Researcher: The target is a DUF4286 domain-containing protein from Cytophagales, with this sequence: MVVYNITVNISYQAEKDWLHYMKSVYIPEILASELPLECKLLRLLTEIENEGSTYTTQFKFRTMEDFLAYQTDFQPALQERHHELFNGQYVSFRTLLEEA

The starting design is a 65-residue minibinder: MRIFRHGDVTVIVDKYGEIDVYVRPRSSTITYKFRLVVRKGYVILFVEEYDDGRLIKIIIVTIPR

Modelled complex:
């Protein structure tokens, strides 16, 4: 089982629009690929002072092959679209994990 | 694209300034804590490595934005 986390700090100004976009467009499009088994959008509750709110979007893939297919076939366009809409409003880091 | 390598951790910053973090833990007792500090003009990523709950290493990556 492969877990892919996309962690985003989104500016307070853009947060409402970003959450709507993630829930209505970004996540549904990834799920429509039928490559991930599930997706969770989670808010980070830590008290670390930042310039916005931090969320992680967690995808589970059955295999590394399914993740690599997603990364090759879907991620570039999704990343470009997200950047076009929210450039200047977000910082993103991604981690790839294996279930222990 | 910029690449930072520190032991079992690789950090890649792409053309959009988005960060990929890859970790390859040496054993099942190693865990990582990631902390992101966002400031005007830069981002700091802290990668804290724990062995059996004990902090053993901190990797600091500063990324201009």
């Amino acid at each position: 089982m492969v877990v892919y986390n996309i962690t985003v700090n989104i500016s307070y100004q853009a947060e409402k629009d970003w959450l709507h976009y993630m829930k209505s467009v970004y996540i549904p499009e990834i799920l429509a690929s039928e490559l991930p088994l599930e997706c969770k959008l989670l808010r980070l509750l830590t008290e670390i002072e930042n310039e916005g709110s931090t969320y992680t979007t967690q995808f589970k893939f059955r295999t590394m092959e399914d993740f690599l297919a997603y990364q090759t076939d879907f991620q570039p366009a999704l990343q470009e679209r997200h950047h076009e809409l929210f450039n200047g409003q977000y910082v993103s880091f991604r981690t790839l994990l294996e279930e222990a | 694209m910029r690449i930072f390598r520190h032991g079992d951790v690789t950090v890649i910053v792409d053309k959009y300034g988005e960060i990929d973090v890859y970790v390859r833990p040496r054993s099942s007792t190693i865990t990582y804590k990631f902390r992101l500090v966002v400031r005007k003009g830069y981002v700091i990523l802290f990668v804290e490595e724990y062995d059996d709950g004990r902090l053993i290493k901190i990797i600091i990556v500063t990324i201009p934005r």

Where does it sit?

Modeller: One binder strand pairs backbone to backbone with the target strand carrying Val91, Phe93 and Arg94. The site also includes a target helix bearing Gln79 and His83, and a loop around Asn50. All structures and outcomes here are computed predictions, not laboratory measurements.

Researcher: Call the best design so far the template. Is binding diminished with methionine in place of its Ile19?

Modeller: No, it is predicted to be enhanced, and this mutant becomes the template. Methionine keeps the backbone hydrogen bonds to target Ser92 and Arg94 and still rests against Phe93, which binder Val21 now touches too. The flexible side chain may let this hydrophobic patch settle better.

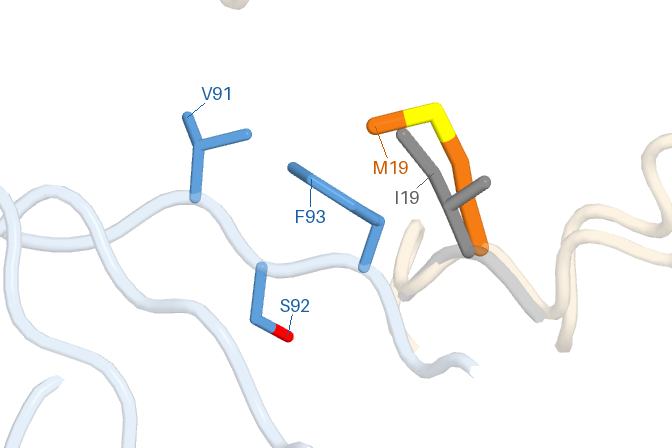
Methionine (orange) in place of Ile19 (gray), with target Val91, Ser92 and Phe93 (blue). In every panel, a dashed line is a polar contact in that particular model; the description keeps to bonds found in a majority of the models.

Researcher: What's the likely effect of valine in place of Tyr16?

Modeller: A large predicted loss in binding. The tyrosine lies against Gln79, Glu80 and His83 on the target helix, and without it the binder has no reliable placement. Valine is probably too short to cover that surface.

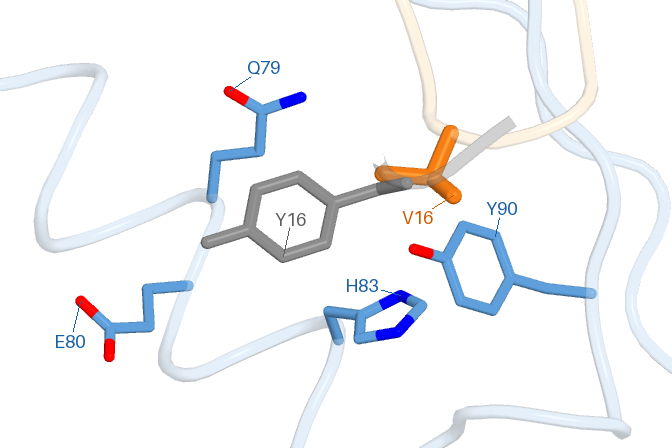
Valine in place of Tyr16, overlaid on the template's pose beside target Gln79, Glu80 and His83.

Researcher: Would histidine in place of Tyr16, with isoleucine in place of Val43, compromise the binder's hold?

Modeller: Yes, severely, in the prediction. No dependable arrangement emerges. Histidine may cover the target helix less well, or isoleucine may crowd target Val91, which the valine touches. The effects cannot be separated.

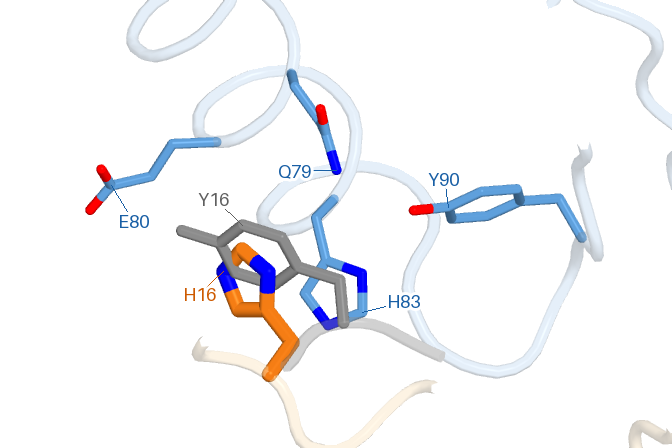
Histidine in place of Tyr16, with target Gln79, Glu80 and His83.

Researcher: Is binding diminished with tyrosine in place of Leu36?

Modeller: Yes, predicted binding is diminished. Tyrosine keeps leucine's contact with target Phe93 and backbone bond to Asn50, leaves Val91, and reaches Asn9 and Thr54, hydrogen bonding to the latter. Meanwhile binder Leu45 loses target Phe93, so disturbed hydrophobic packing may outweigh the new bond.

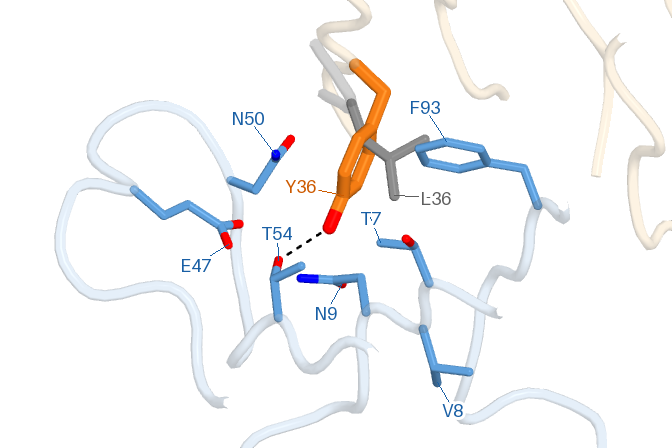
Tyrosine in place of Leu36, with target Asn9, Asn50, Thr54 and Phe93.

Researcher: What's the likely effect of glutamate in place of Met19, with histidine in place of Val38?

Modeller: Expect a large loss in binding, with no clear docking position. In the template, the methionine meets target Phe93 and the valine meets target Asn9 and Asn50. A charge in the hydrophobic patch or a ring against the loop could each be responsible.

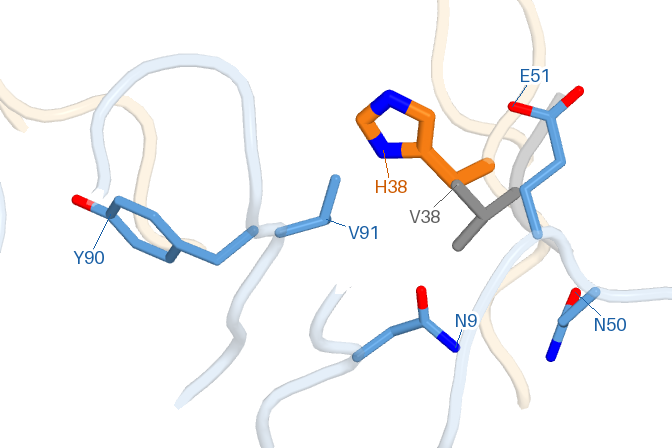
Histidine in place of Val38, overlaid on the template's pose beside target Asn9, Asn50 and Glu51.

Researcher: Would asparagine in place of Tyr16, with isoleucine in place of Met19, compromise the hold?

Modeller: Yes, the modelled hold is far weaker, and the binder's position becomes uncertain. Isoleucine already fits against target Phe93 in the starting design, so suspicion falls mainly on removing the tyrosine ring from the target helix.

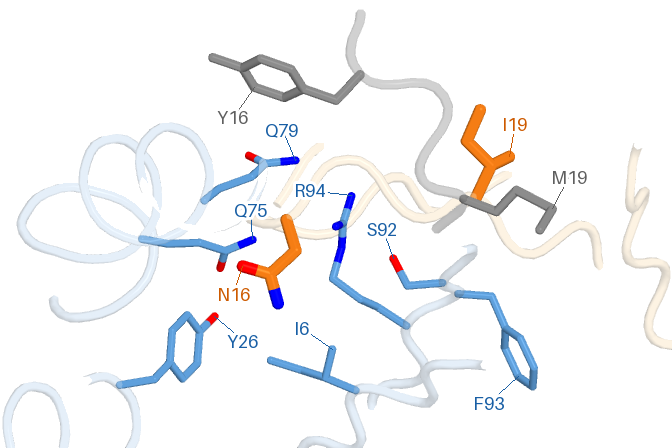
Asparagine in place of Tyr16 and isoleucine in place of Met19, overlaid on the template's pose beside target Gln79 and Phe93.

Researcher: Is binding diminished with methionine in place of Val21 and valine in place of Leu45?

Modeller: Yes, greatly, according to the prediction, which finds no convincing complex. Both original residues touch target Phe93, and the valine also meets Thr95. Lengthening one while shortening the other plausibly spoils the fit around that ring.

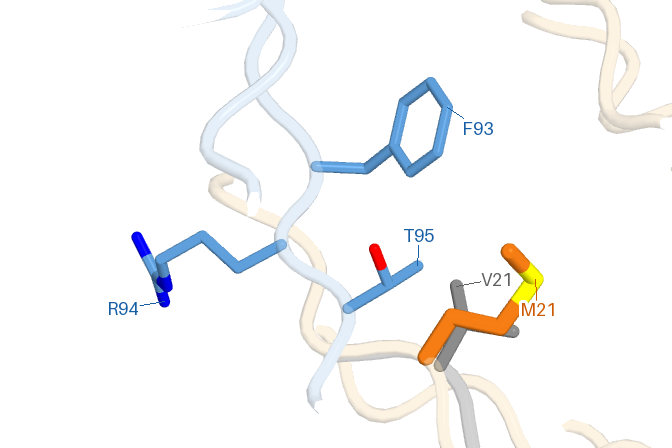
Methionine in place of Val21, with target Phe93, Arg94 and Thr95.

Researcher: What's the likely effect of glutamine in place of Tyr16, with asparagine in place of Glu18?

Modeller: A large computed loss, again without a settled placement. The glutamate hydrogen bonds to target Gln79 and Tyr90 and forms a salt bridge with Arg94. Shorter, neutral asparagine cannot make that bridge, though losing tyrosine's helix contacts might be enough alone.

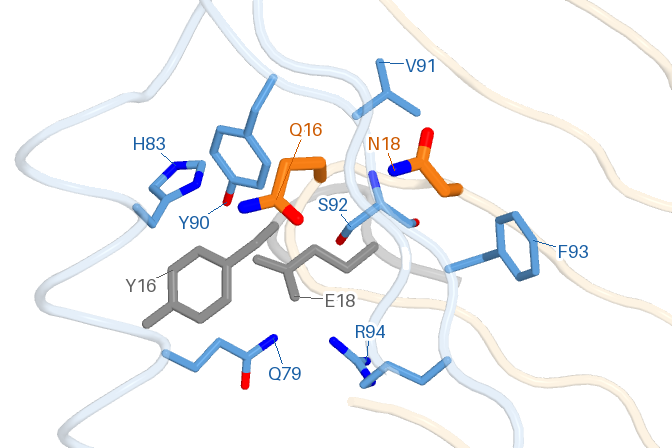
Glutamine in place of Tyr16 and asparagine in place of Glu18, overlaid on the template's pose beside target Gln79, His83, Tyr90 and Arg94.

Researcher: Would tyrosine in place of Phe34, with valine in place of Arg35, compromise the hold?

Modeller: Unlikely; it is predicted to tighten greatly, and both substitutions enter the template. Tyrosine covers target Phe93 and Thr95, where the phenylalanine reaches only Phe93. Position 35 has no lasting target contact either way, though valine may stabilize its strand. Nearby, binder Val37 and Val38 gain target Ile48 and Glu51 respectively, while binder Arg39 trades its salt bridge with target Glu49 for a hydrogen bond to Asn50. Either substitution could contribute.

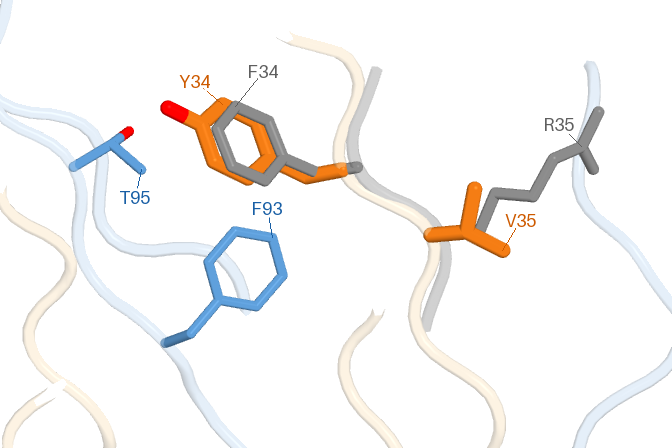
Tyrosine in place of Phe34 and valine in place of Arg35, with target Phe93 and Thr95.

Researcher: Is binding diminished with serine in place of Val43?

Modeller: No, predicted binding is about the same, so the template keeps valine. Both side chains touch target Val91, suggesting that this contact tolerates a small polar group.

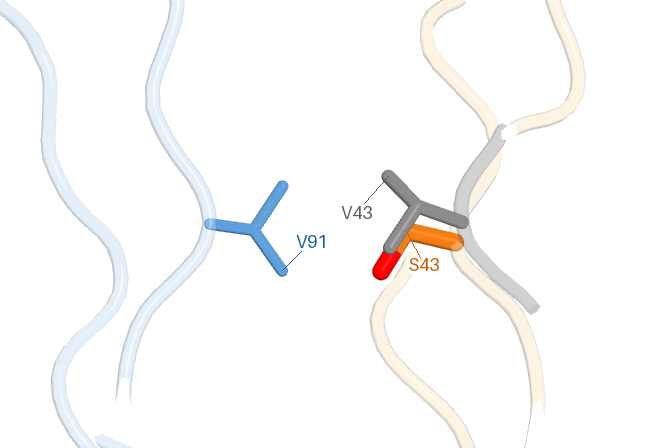
Serine in place of Val43, with target Val91.

Researcher: What's the likely effect of isoleucine in place of Tyr34?

Modeller: A steep fall in predicted binding, with no trustworthy bound arrangement. Branched isoleucine probably cannot span target Phe93 and Thr95 as the flat ring does.

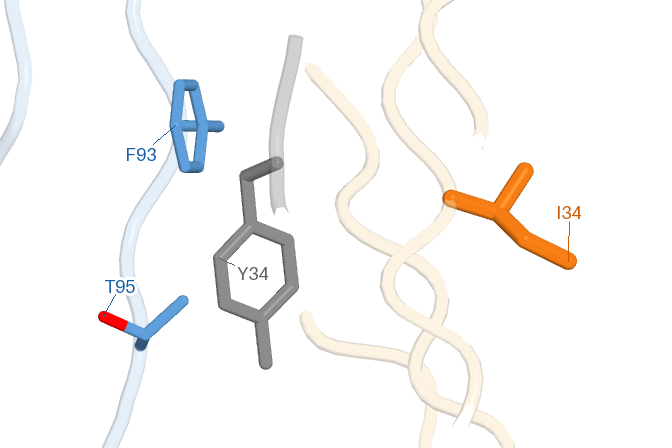
Isoleucine in place of Tyr34, overlaid on the template's pose beside target Phe93 and Thr95.

Researcher: Would glutamine in place of Leu36 compromise the hold?

Modeller: Yes, it is expected to weaken greatly. The backbone bond to target Asn50 and the contact with Phe93 both persist, so the contacts don't explain it. Burying a polar amide beside that ring may be costly.

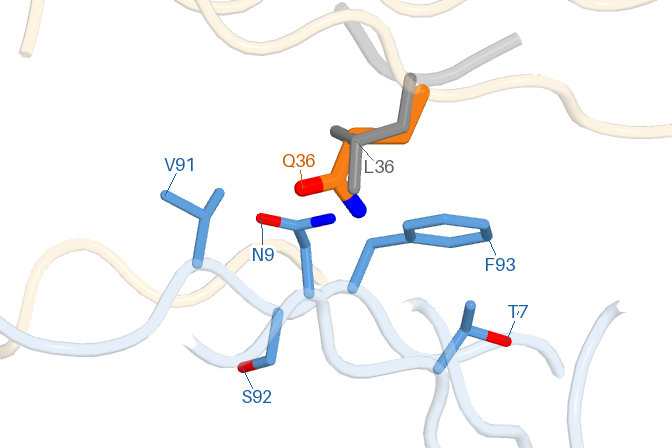
Glutamine in place of Leu36, with target Asn9, Val91 and Phe93.

Researcher: Is binding diminished with tyrosine in place of Val38?

Modeller: Yes, modelled binding drops sharply. Tyrosine keeps the backbone bond to target Asn50 and reaches Val91, but gives up valine's packing against Asn9 and Asn50. Binder Val37 loses target Ile48, and binder Arg39 loses its hydrogen bonds to target Glu49 and Asn50. The bulky ring seems to pry that loop away.

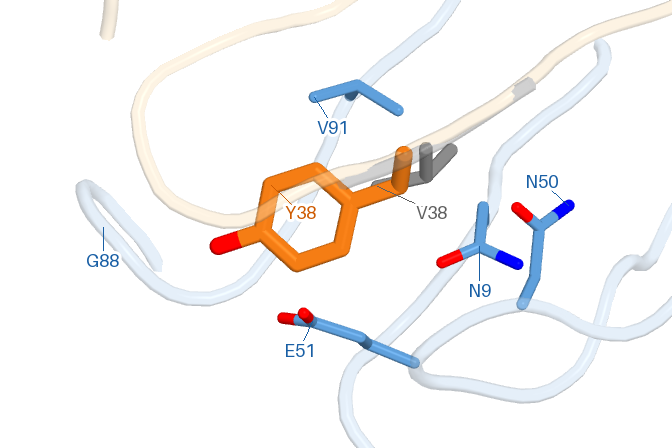
Tyrosine in place of Val38, with target Asn9, Asn50, Glu51 and Val91.

Researcher: What's the likely effect of lysine in place of Arg2, with phenylalanine in place of Tyr34?

Modeller: A large predicted loss. Position 2 never steadily engages the target, and phenylalanine still covers target Phe93 and Thr95. Yet binder Val37 and Val38 lose target Ile48 and Glu51 respectively. The tyrosine hydroxyl may matter, but no contact shows how, and the lysine cannot be excluded.

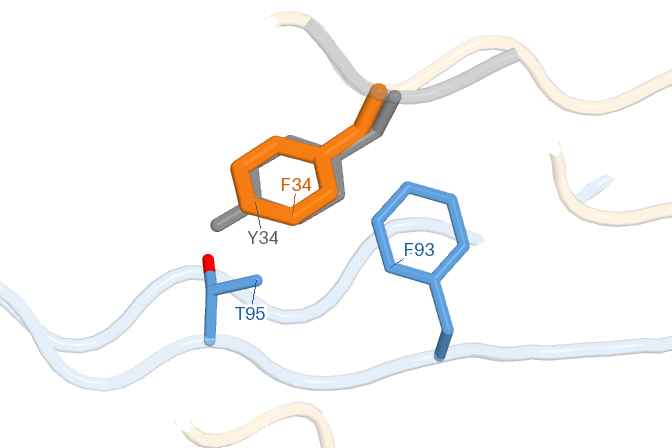
Phenylalanine in place of Tyr34, with target Phe93 and Thr95.

Researcher: Would alanine in place of Val43, with leucine in place of Ile59, compromise the hold?

Modeller: Unlikely; the computed hold tightens, and the template takes both. Alanine touches target Val91 as valine does, and neither residue at 59 makes a persistent target contact. The contacts leave the gain unexplained.

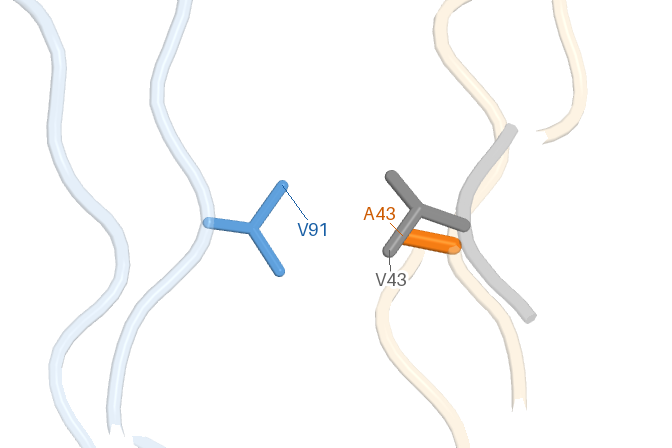
Alanine in place of Val43, with target Val91.

Researcher: Is binding diminished with aspartate in place of Arg26?

Modeller: No, it is predicted to stay about level, and the template is unchanged. Neither side chain in this binder loop consistently meets the target, which probably explains why reversing the charge matters little.

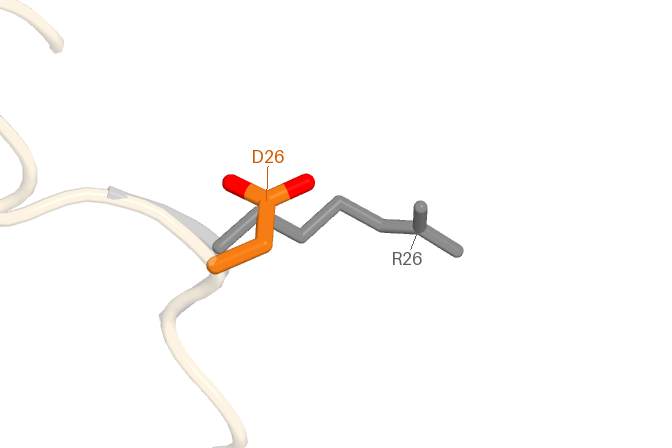
Aspartate in place of Arg26, with no target residue near enough to draw.

Researcher: Which design is best overall?

Modeller: The one carrying Met19, Tyr34, Val35, Ala43 and Leu59. Its interface is confidently modelled, and its predicted binding is far better than at the start. Its sequence is: MRIFRHGDVTVIVDKYGEMDVYVRPRSSTITYKYVLVVRKGYAILFVEEYDDGRLIKILIVTIPR

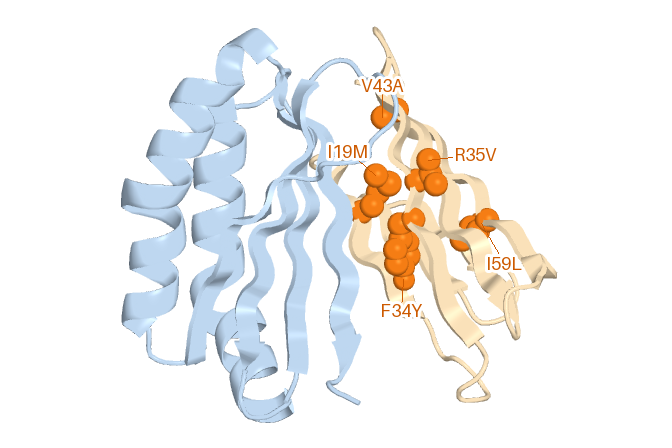
The final complex, with the target pale blue, the binder pale orange and the substituted side chains as orange spheres.

Researcher: What does this target want from a binder?

Modeller: The predictions favor a strand paired with target Ser92 and Arg94, and hydrophobic side chains around target Phe93: binder Met19, Val21, Leu36 and Leu45, with the ring of Tyr34 also covering target Thr95. They favor binder Tyr16 against the target helix and retain acidic Asp14, Glu18 and Asp20 facing target Arg94, though no mutant isolates those charges. Compact Val38 on the binder suits the target's Asn50 loop, and a small residue suffices at binder position 43.

They disfavor valine at binder position 16, isoleucine at 34, glutamine or tyrosine at 36, and tyrosine at 38. Every mutant that replaces Tyr16 or Tyr34, alone or with another substitution, is predicted to bind far worse, so the predictions favor keeping both.